A binder for this site had to cover a chemically mixed surface. The target, a beta-lactamase-related domain-containing protein from Methylovulum psychrotolerans, presented a helix on which very small residues lay among aromatic rings, with charged groups at either end. The starting design was a 70-residue minibinder. All structures and binding effects described here were computed rather than measured, and they could be mistaken.

Target sequence: MVHHISRTRGPGGVARDFFWYISSDKPIIQKISSDRNADGRLYIGNNWANQGKRCFTKDEISAALYWLLGRFGGADFPLANNVEQLRNGTERNGFGVALYKLNPNTYYAQGSSYLGVVLEHFGILIFVPTAPTIAWRFAEPYATSITERVNEYFKTGK

Starting binder sequence: SKLWQMLLLLAIFVMGVKDNGDVNKAQRAIIEKKIKEIEEEVDEDTDKRFKEDLEETKKQADELFKPLNQ

Structure prediction before any mutation:
Amino acid sequence: MVHHISRTRGPGGVARDFFWYISSDKPIIQKISSDRNADGRLYIGNNWANQGKRCFTKDEISAALYWLLGRFGGADFPLANNVEQLRNGTERNGFGVALYKLNPNTYYAQGSSYLGVVLEHFGILIFVPTAPTIAWRFAEPYATSITERVNEYFKTGK
Amino acid sequence: SKLWQMLLLLAIFVMGVKDNGDVNKAQRAIIEKKIKEIEEEVDEDTDKRFKEDLEETKKQADELFKPLNQ
């Protein structure tokens, strides 16, 4: 199991370190451990204690990406995961709203802060440092292979 | 369930394009490729509801991209 350490794109003092890994089929070490999350999912944690992890399947990630690709194409899209604005339906279209459409839970939608950075590692998204708010764009906005790219990373666990 | 997942992703993409409103030929090409992939997996034993939902999705896509037919 390969663990990654990354940092959210929050401005200044709101940026946070987090770790993440894909629970793929499975080195022998993982089978020996008490880790019951060996299930082919992306796990994201924001502390080194083994609590509070978020979990995303490859299918959930692909669904969110396809909605964003249809909605924005090659244009920038914002993080857009404000809790109050998600709940009252006033948040602008963006990654948070894409997740909220899949599961209308604000904790789930706030996972976009982490997923955006993970998807930079996958080479699917590019961070837009000049945007007025946290934003990304697709690296290859007219590629037809997003699902295959996601599946490839989940298969290798890298 | 693979077919239902493929159709779900297609429908989700179409919903994103619809919300955008600014359609182009690259979006159409993505949809056409996805429809082809789905139709290669469909056979005579495939659930009738699936086939009906697929045709409705194709109809919605055709309406979305109608401005490109000029």

The binder's first helix ran along the target from D59 to R71, laying L9, I12 and F13 against the stretch that includes A63, Y66, W67 and G70. Its second helix reached target Y66, Y142 and T144. Throughout, residues numbered below 40 belong to the binder and those above 50 to the target.

## Variant 1: D19E

With D19E, the binder was expected to bind more tightly, and this became the running best. In the first helix, D19 had touched target W67 and R71, forming a salt bridge with R71 and a hydrogen bond with N93. Glutamate, one methylene longer, kept only the contact with W67. The contacts therefore did not explain the gain.

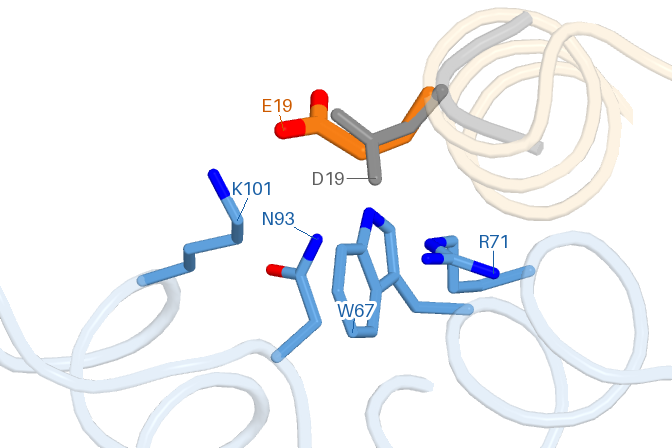
D19E near target W67, R71, N93 and K101, with the old side chain gray, the new one orange and target residues blue. Only one of the repeated predictions is pictured each time, with dashes for its possible hydrogen bonds; the discussion ignores those that don't recur across predictions.

## Variant 2: V17H and I30V

The V17H and I30V variant was predicted to be a far weaker binder than the running best, and was set aside. V17 had rested on target G70, and I30, in the second helix, on Y142. No reliable binding arrangement emerged. A polar ring at 17 or a shorter side chain at 30 could have disturbed these nonpolar contacts, but the effects were not separable.

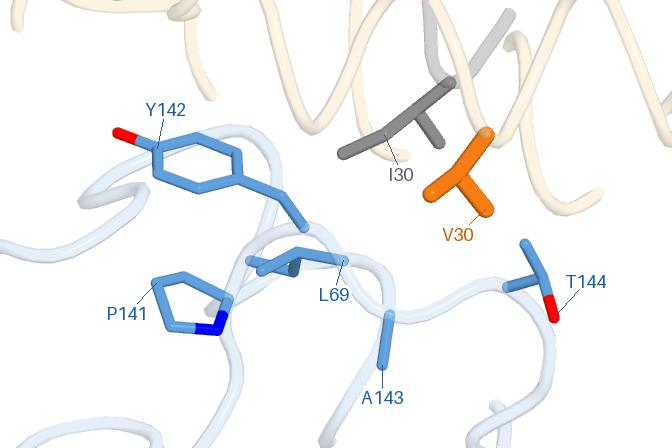
I30V, placed in the earlier pose, near target L69, Y142 and T144.

## Variant 3: L9Y and E19I

Combining L9Y with E19I gave a large loss of predicted affinity, and neither was kept. L9 had lain among target S62, A63, Y66 and T147, while E19 touched W67. The variant could not be placed with confidence. Tyrosine may have crowded the first site, or isoleucine may have been a poor replacement for a flexible acid at the second.

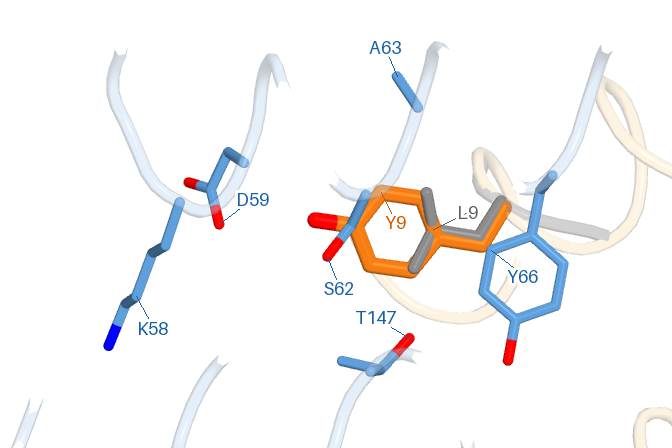
L9Y, placed in the earlier pose, near target S62, A63, Y66 and T147.

## Variant 4: I12M

The I12M variant was predicted to gain a great deal of affinity, and became the running best. I12 had contacted target A63, Y66 and W67. Methionine kept A63 and W67 and exchanged Y66 for L102, suggesting that its long, unbranched chain reached nonpolar surface that isoleucine could not.

Nearby, binder M15 met W67, E19 formed a salt bridge with K101, and N20 hydrogen-bonded to the backbone of G70. The hydrogen bond from Q5 to D59 and the contact of K33 with T144 were lost.

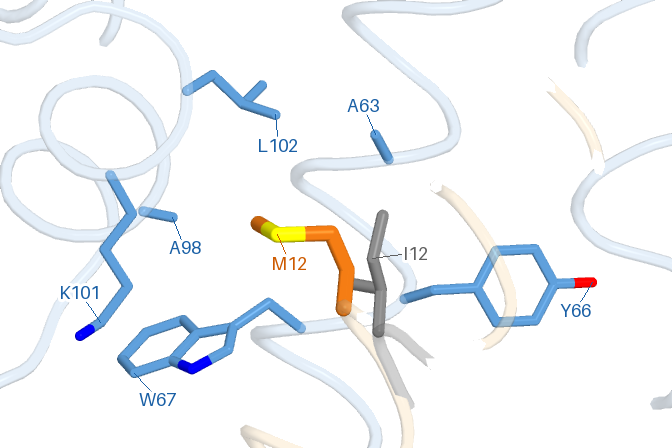
I12M among target A63, Y66, W67 and L102.

## Variant 5: Q27R

Q27R greatly weakened predicted binding and was dropped. Q27, in the second helix, had lain against the ring of target Y142. Arginine can associate favorably with aromatic rings, yet the resulting complex was too uncertain to interpret. Its length or its charge may have been unsuitable here.

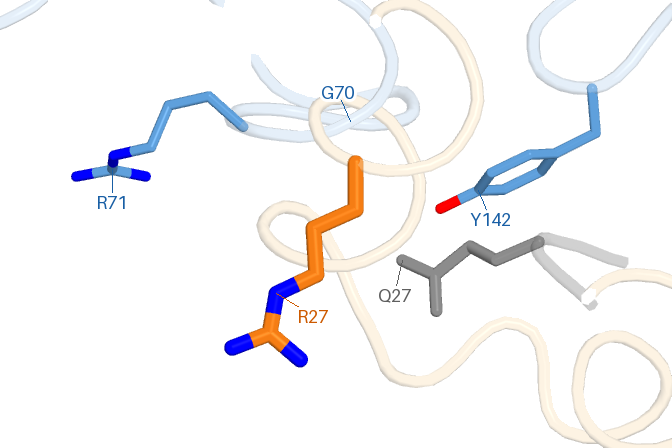
Q27R, placed in the earlier pose, near target G70, R71 and Y142.

## Variant 6: M12I and Q27T

With M12I and Q27T, the binder was expected to bind far less tightly, so the running best stood. No dependable pose was found. The substitutions removed the methionine that reached target L102 and shortened the side chain facing Y142. Isoleucine at 12 had already fared much worse than methionine, so threonine's own effect remained unknown.

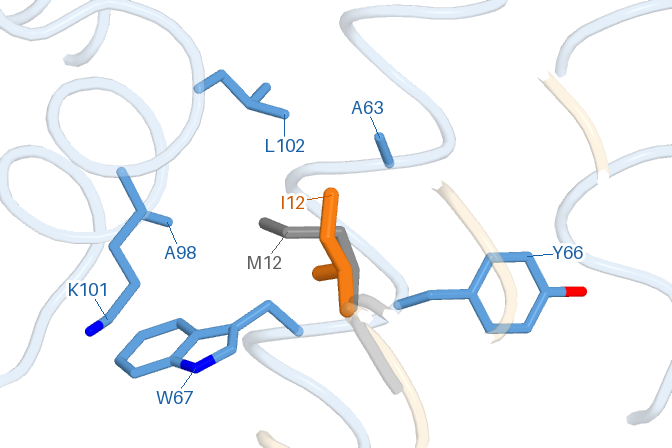
M12I, placed in the earlier pose, among target A63, W67 and L102.

## Variant 7: L9R and N20H

The variant carrying L9R and N20H was computed to be about as effective a binder as the running best, which it did not replace. R9 preserved leucine's contacts with target S62, A63 and Y66, as arginine's hydrocarbon stem allows, and added a salt bridge to D59 and a hydrogen-bonded contact with T147. H20 still touched R71, but traded asparagine's hydrogen bond to the G70 backbone for hydrogen bonds to R71, including its backbone.

Meanwhile, M15 left W67 and E19 lost its salt bridge to K101. Gains and losses may have cancelled.

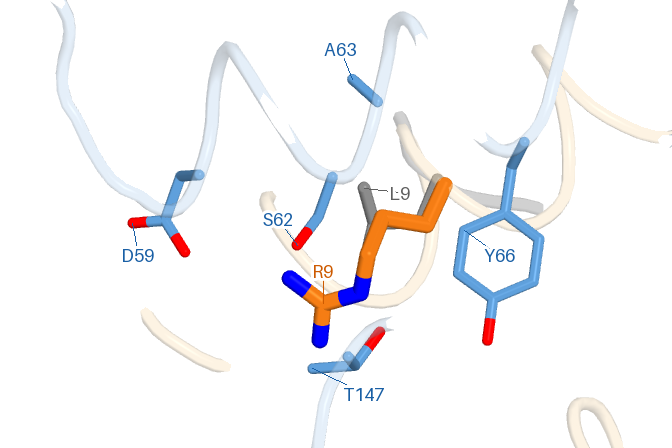
L9R near target D59, S62, A63, Y66 and T147.

## Variant 8: L9D and M12I

L9D together with M12I brought a large predicted loss of affinity, with no trustworthy pose, and both were discarded. Aspartate put a short, charged group where leucine had covered target S62, A63 and Y66, close to the acidic D59. That was plausibly unfavorable, but giving up M12 and its reach to L102 could also have accounted for the result.

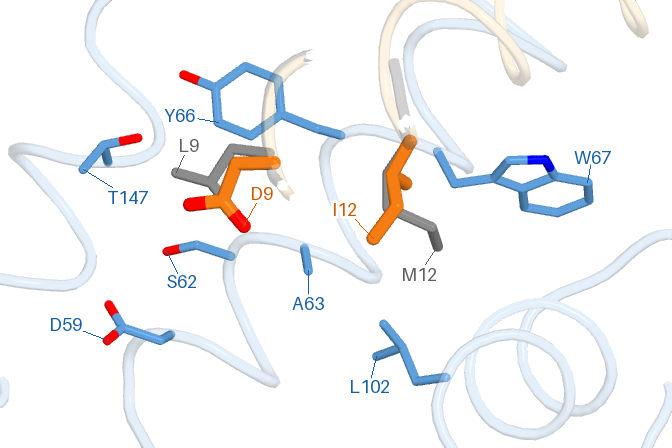
L9D and M12I, placed in the earlier pose, near target D59, A63, Y66, W67 and L102.

## Variant 9: M15F and E19I

The M15F and E19I variant was predicted to lose much affinity and was not retained. Both original residues had touched target W67, and in the running best E19 also had a hydrogen bond to N93 and a salt bridge to K101. Isoleucine could make neither bond, and phenylalanine was bulkier and stiffer than methionine. The binder's position became uncertain, and either substitution could have been responsible.

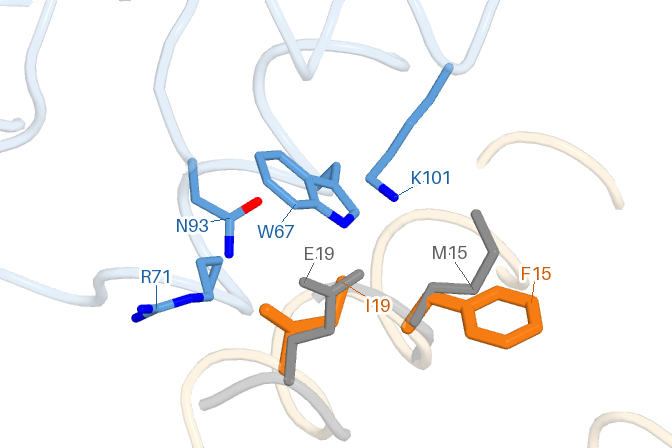
M15F and E19I, placed in the earlier pose, near target W67, R71, N93 and K101.

## Variant 10: G16Q

G16Q sharply weakened modelled binding and was rejected. Binder G16 had come close enough to target R71 for a hydrogen bond between their backbones. With glutamine, no credible complex was obtained. The likely reason was steric: glycine's lack of a side chain permits an approach that a larger residue would block.

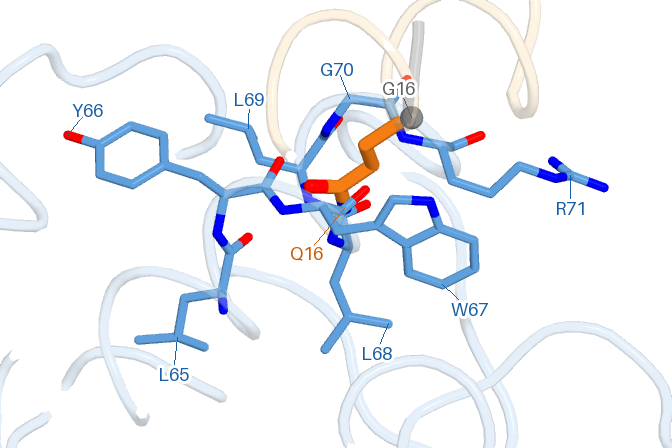
G16Q, placed in the earlier pose, near target Y66, W67, G70 and R71.

## Variant 11: Q27N

With Q27N, binding was expected to be far weaker, and the running best was unchanged. Asparagine kept the amide but, being one methylene shorter, made no consistent contact with the target. Binder A26 and I30 also left Y142, and E19 lost its hydrogen bond to N93. As arginine had also fared badly, glutamine's length and neutral amide seemed to help seat the second helix.

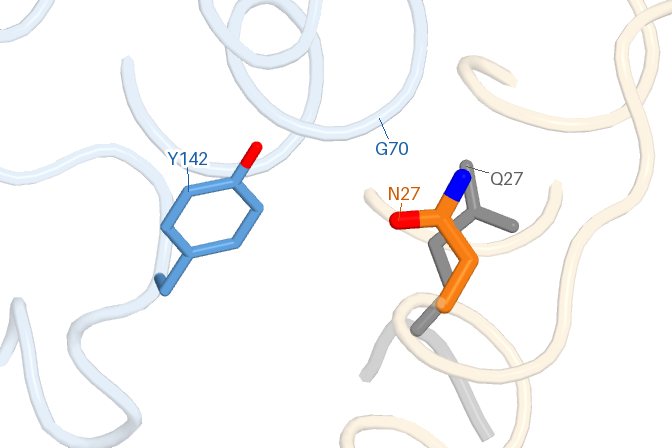
Q27N near target G70 and Y142.

## Variant 12: Q5R and V17I

The variant with Q5R and V17I was predicted to be a stronger binder, and became the new running best. Q5 had only touched target D59, whereas R5 added a salt bridge to it. I17 rested on G70 as valine had, with an extra carbon available to cover the surface that a glycine leaves open. Both changes were chemically reasonable, but neither could be credited alone.

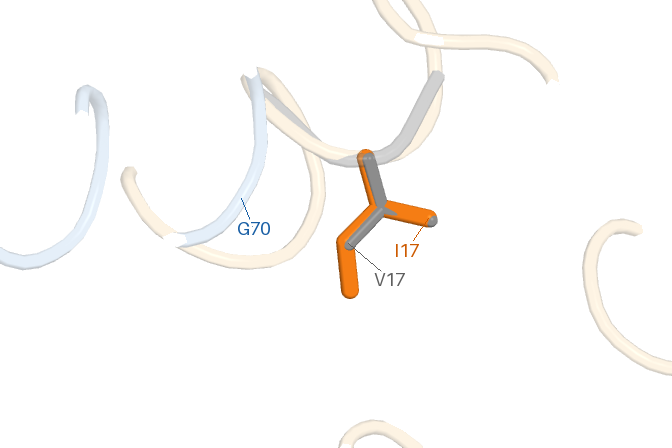
V17I beside target G70.

## Variant 13: I17H

I17H produced a large drop in predicted affinity and was not adopted. Histidine still touched target G70, but other contacts shifted. E19 lost its salt bridge to K101 and moved against R71, N20 lost its hydrogen bond to the R71 backbone, and A26 left Y142. A flat, polar ring apparently seated the helix less well than isoleucine did.

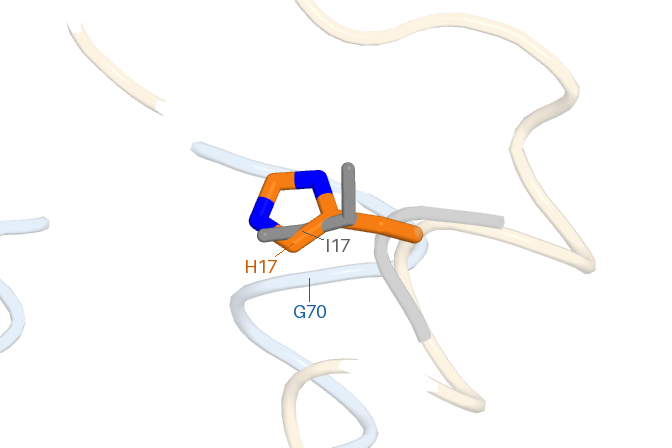
I17H beside target G70.

## Variant 14: I17N

The I17N variant was expected to lose a great deal of affinity, and I17 stayed. Asparagine also maintained contact with target G70. Again E19 gave up K101 and touched R71, and this time binder K34 lost its hydrogen bond to Y66. Taken with histidine, the result suggested that polar groups were poorly accommodated against G70.

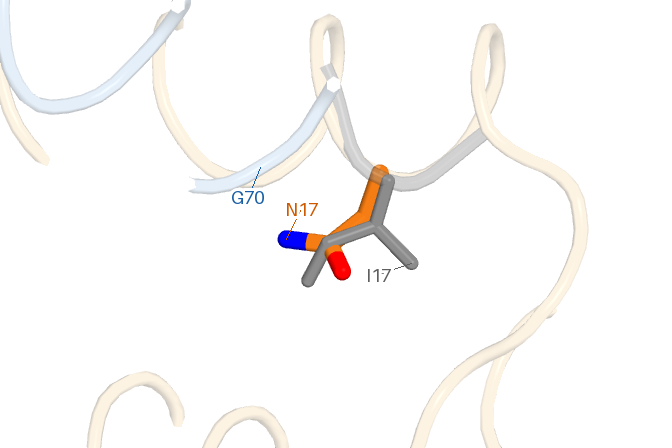
I17N beside target G70.

## Variant 15: N24T

N24T greatly weakened predicted binding and was left behind. N24, in the loop between the binder's helices, had only grazed target Y142, and threonine made no lasting contact. Further away, N20 lost its hydrogen bonds to the backbones of G70 and R71, M15 left W67, and E19 touched R71. So marginal a contact hardly explained the loss; asparagine may instead have supported the loop's shape.

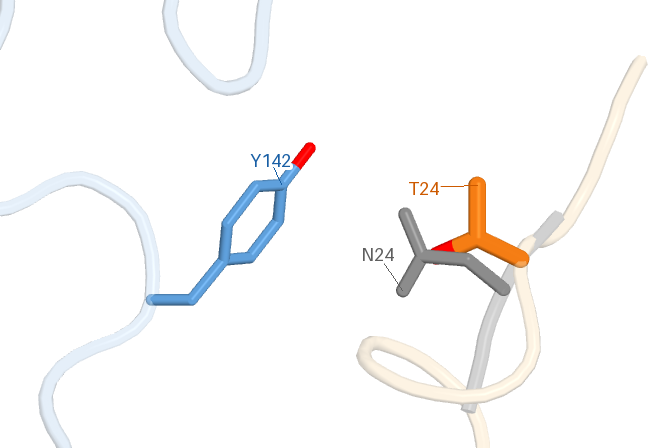
N24T near target Y142.

## Variant 16: M12L

With M12L, the binder was expected to bind much less tightly, so methionine remained. Leucine kept the contact with target A63 but not those with W67 and L102. Binder L8 also lost A63, and Q27 lost Y142. Since leucine is similar to methionine in size and nonpolar character, its branched shape was the probable obstacle.

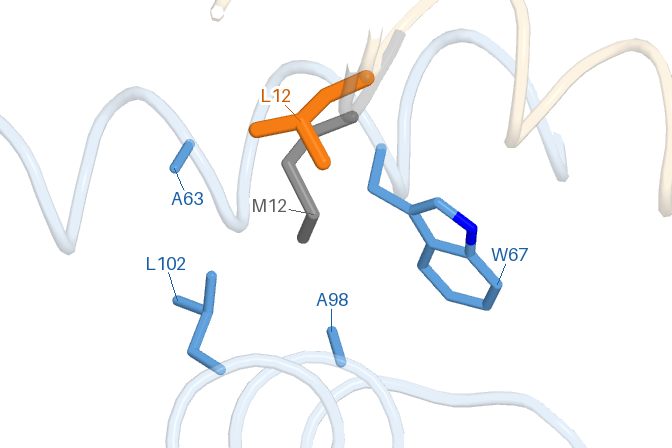
M12L among target A63, W67 and L102.

## Variant 17: I17L

As a variant of the running best, I17L was a weaker binder in the prediction, and was not kept. Leucine still touched target G70. In the second helix, K33 gained a contact with T144 and a salt bridge to E148, but E37 came near the like charge of E148 and K34 lost its hydrogen bond to Y66. Branching next to the backbone, as in isoleucine, may have fitted better.

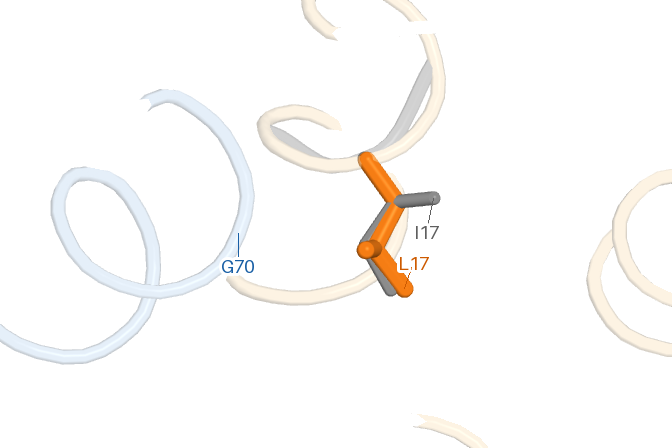
I17L beside target G70.

## Variant 18: M12V

M12V led to a loss of predicted affinity, and the running best stood. Of methionine's target partners, valine reached only A63, while binder L8 lost A63 and M15 lost W67. Every branched residue tried at 12 had fallen short of methionine, consistent with a need for reach and flexibility. The contacts did not show why valine cost less than leucine.

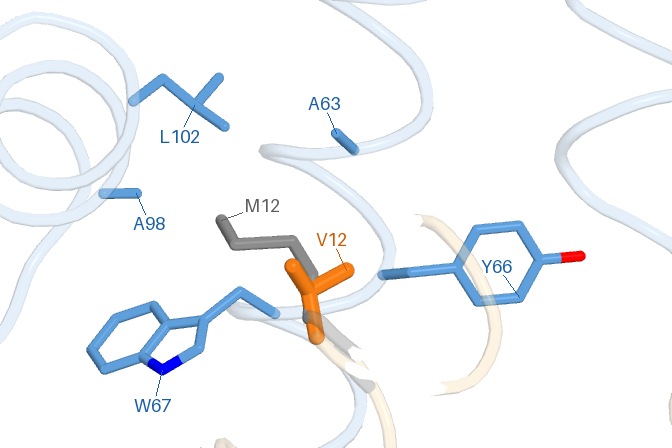
M12V among target A63, W67 and L102.

## Variant 19: F13Y and A26L

The F13Y and A26L variant was predicted to lose much affinity and was discarded. F13 had lain against target Y66, L69 and G70, and A26 against Y142. The binder shifted, neither new residue held a stable contact, and Q27 left Y142. An added hydroxyl at 13 or added bulk at 26 could have displaced it.

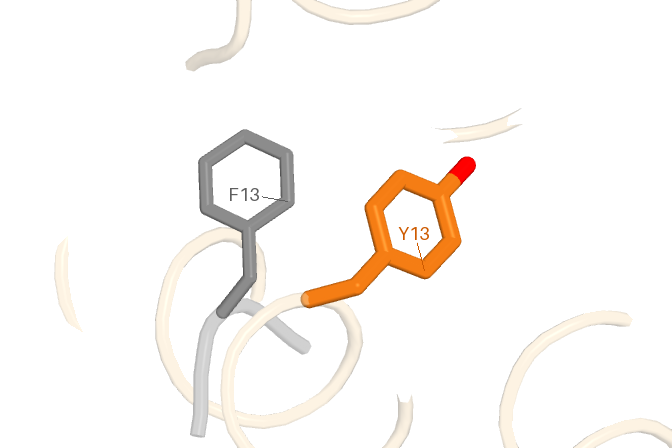
F13Y, with the old binder laid onto the new pose and no target residue close enough to be drawn.

## The resulting design

The best design overall was variant 12, which carried Q5R, I12M, V17I and D19E. It was predicted to bind far more tightly than the starting design, with a confidently modelled interface.

Final binder sequence: SKLWRMLLLLAMFVMGIKENGDVNKAQRAIIEKKIKEIEEEVDEDTDKRFKEDLEETKKQADELFKPLNQ

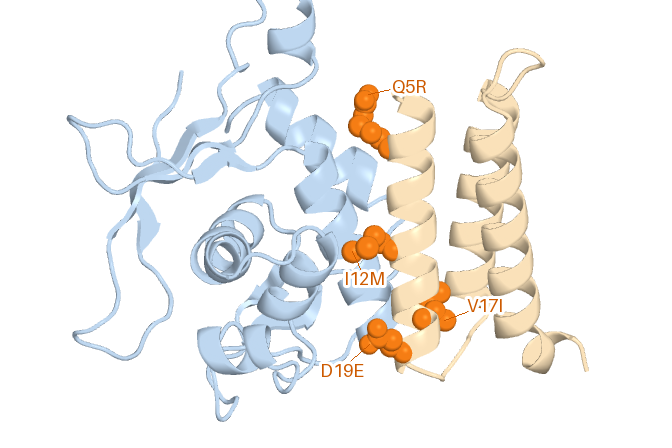
The whole final complex, with the target pale blue, the binder pale orange and side chains that differ from the start shown as orange spheres.

The predictions favored a first helix with a closely fitted nonpolar face. Methionine at 12, spanning target A63, W67 and L102, was the clearest preference, with L8, L9, F13 and M15 covering the surrounding surface. Glycine at 16 allowed the backbones to meet, and isoleucine at 17 suited G70. Polar partners flanked this face: R5 for target D59, E19 for N93 and K101, and N20 for the backbone of G70 and R71. In the second helix, A26, Q27 and I30 gathered at Y142, while K34 hydrogen-bonded to Y66.

The predictions disfavored branched residues at 12, glutamine at 16, polar residues or leucine at 17, arginine or asparagine at 27, and threonine in place of loop residue N24. Tyrosine or aspartate at 9, tyrosine at 13, phenylalanine at 15, isoleucine at 19, leucine at 26 and valine at 30 fared badly only in paired substitutions, so their individual effects remained uncertain.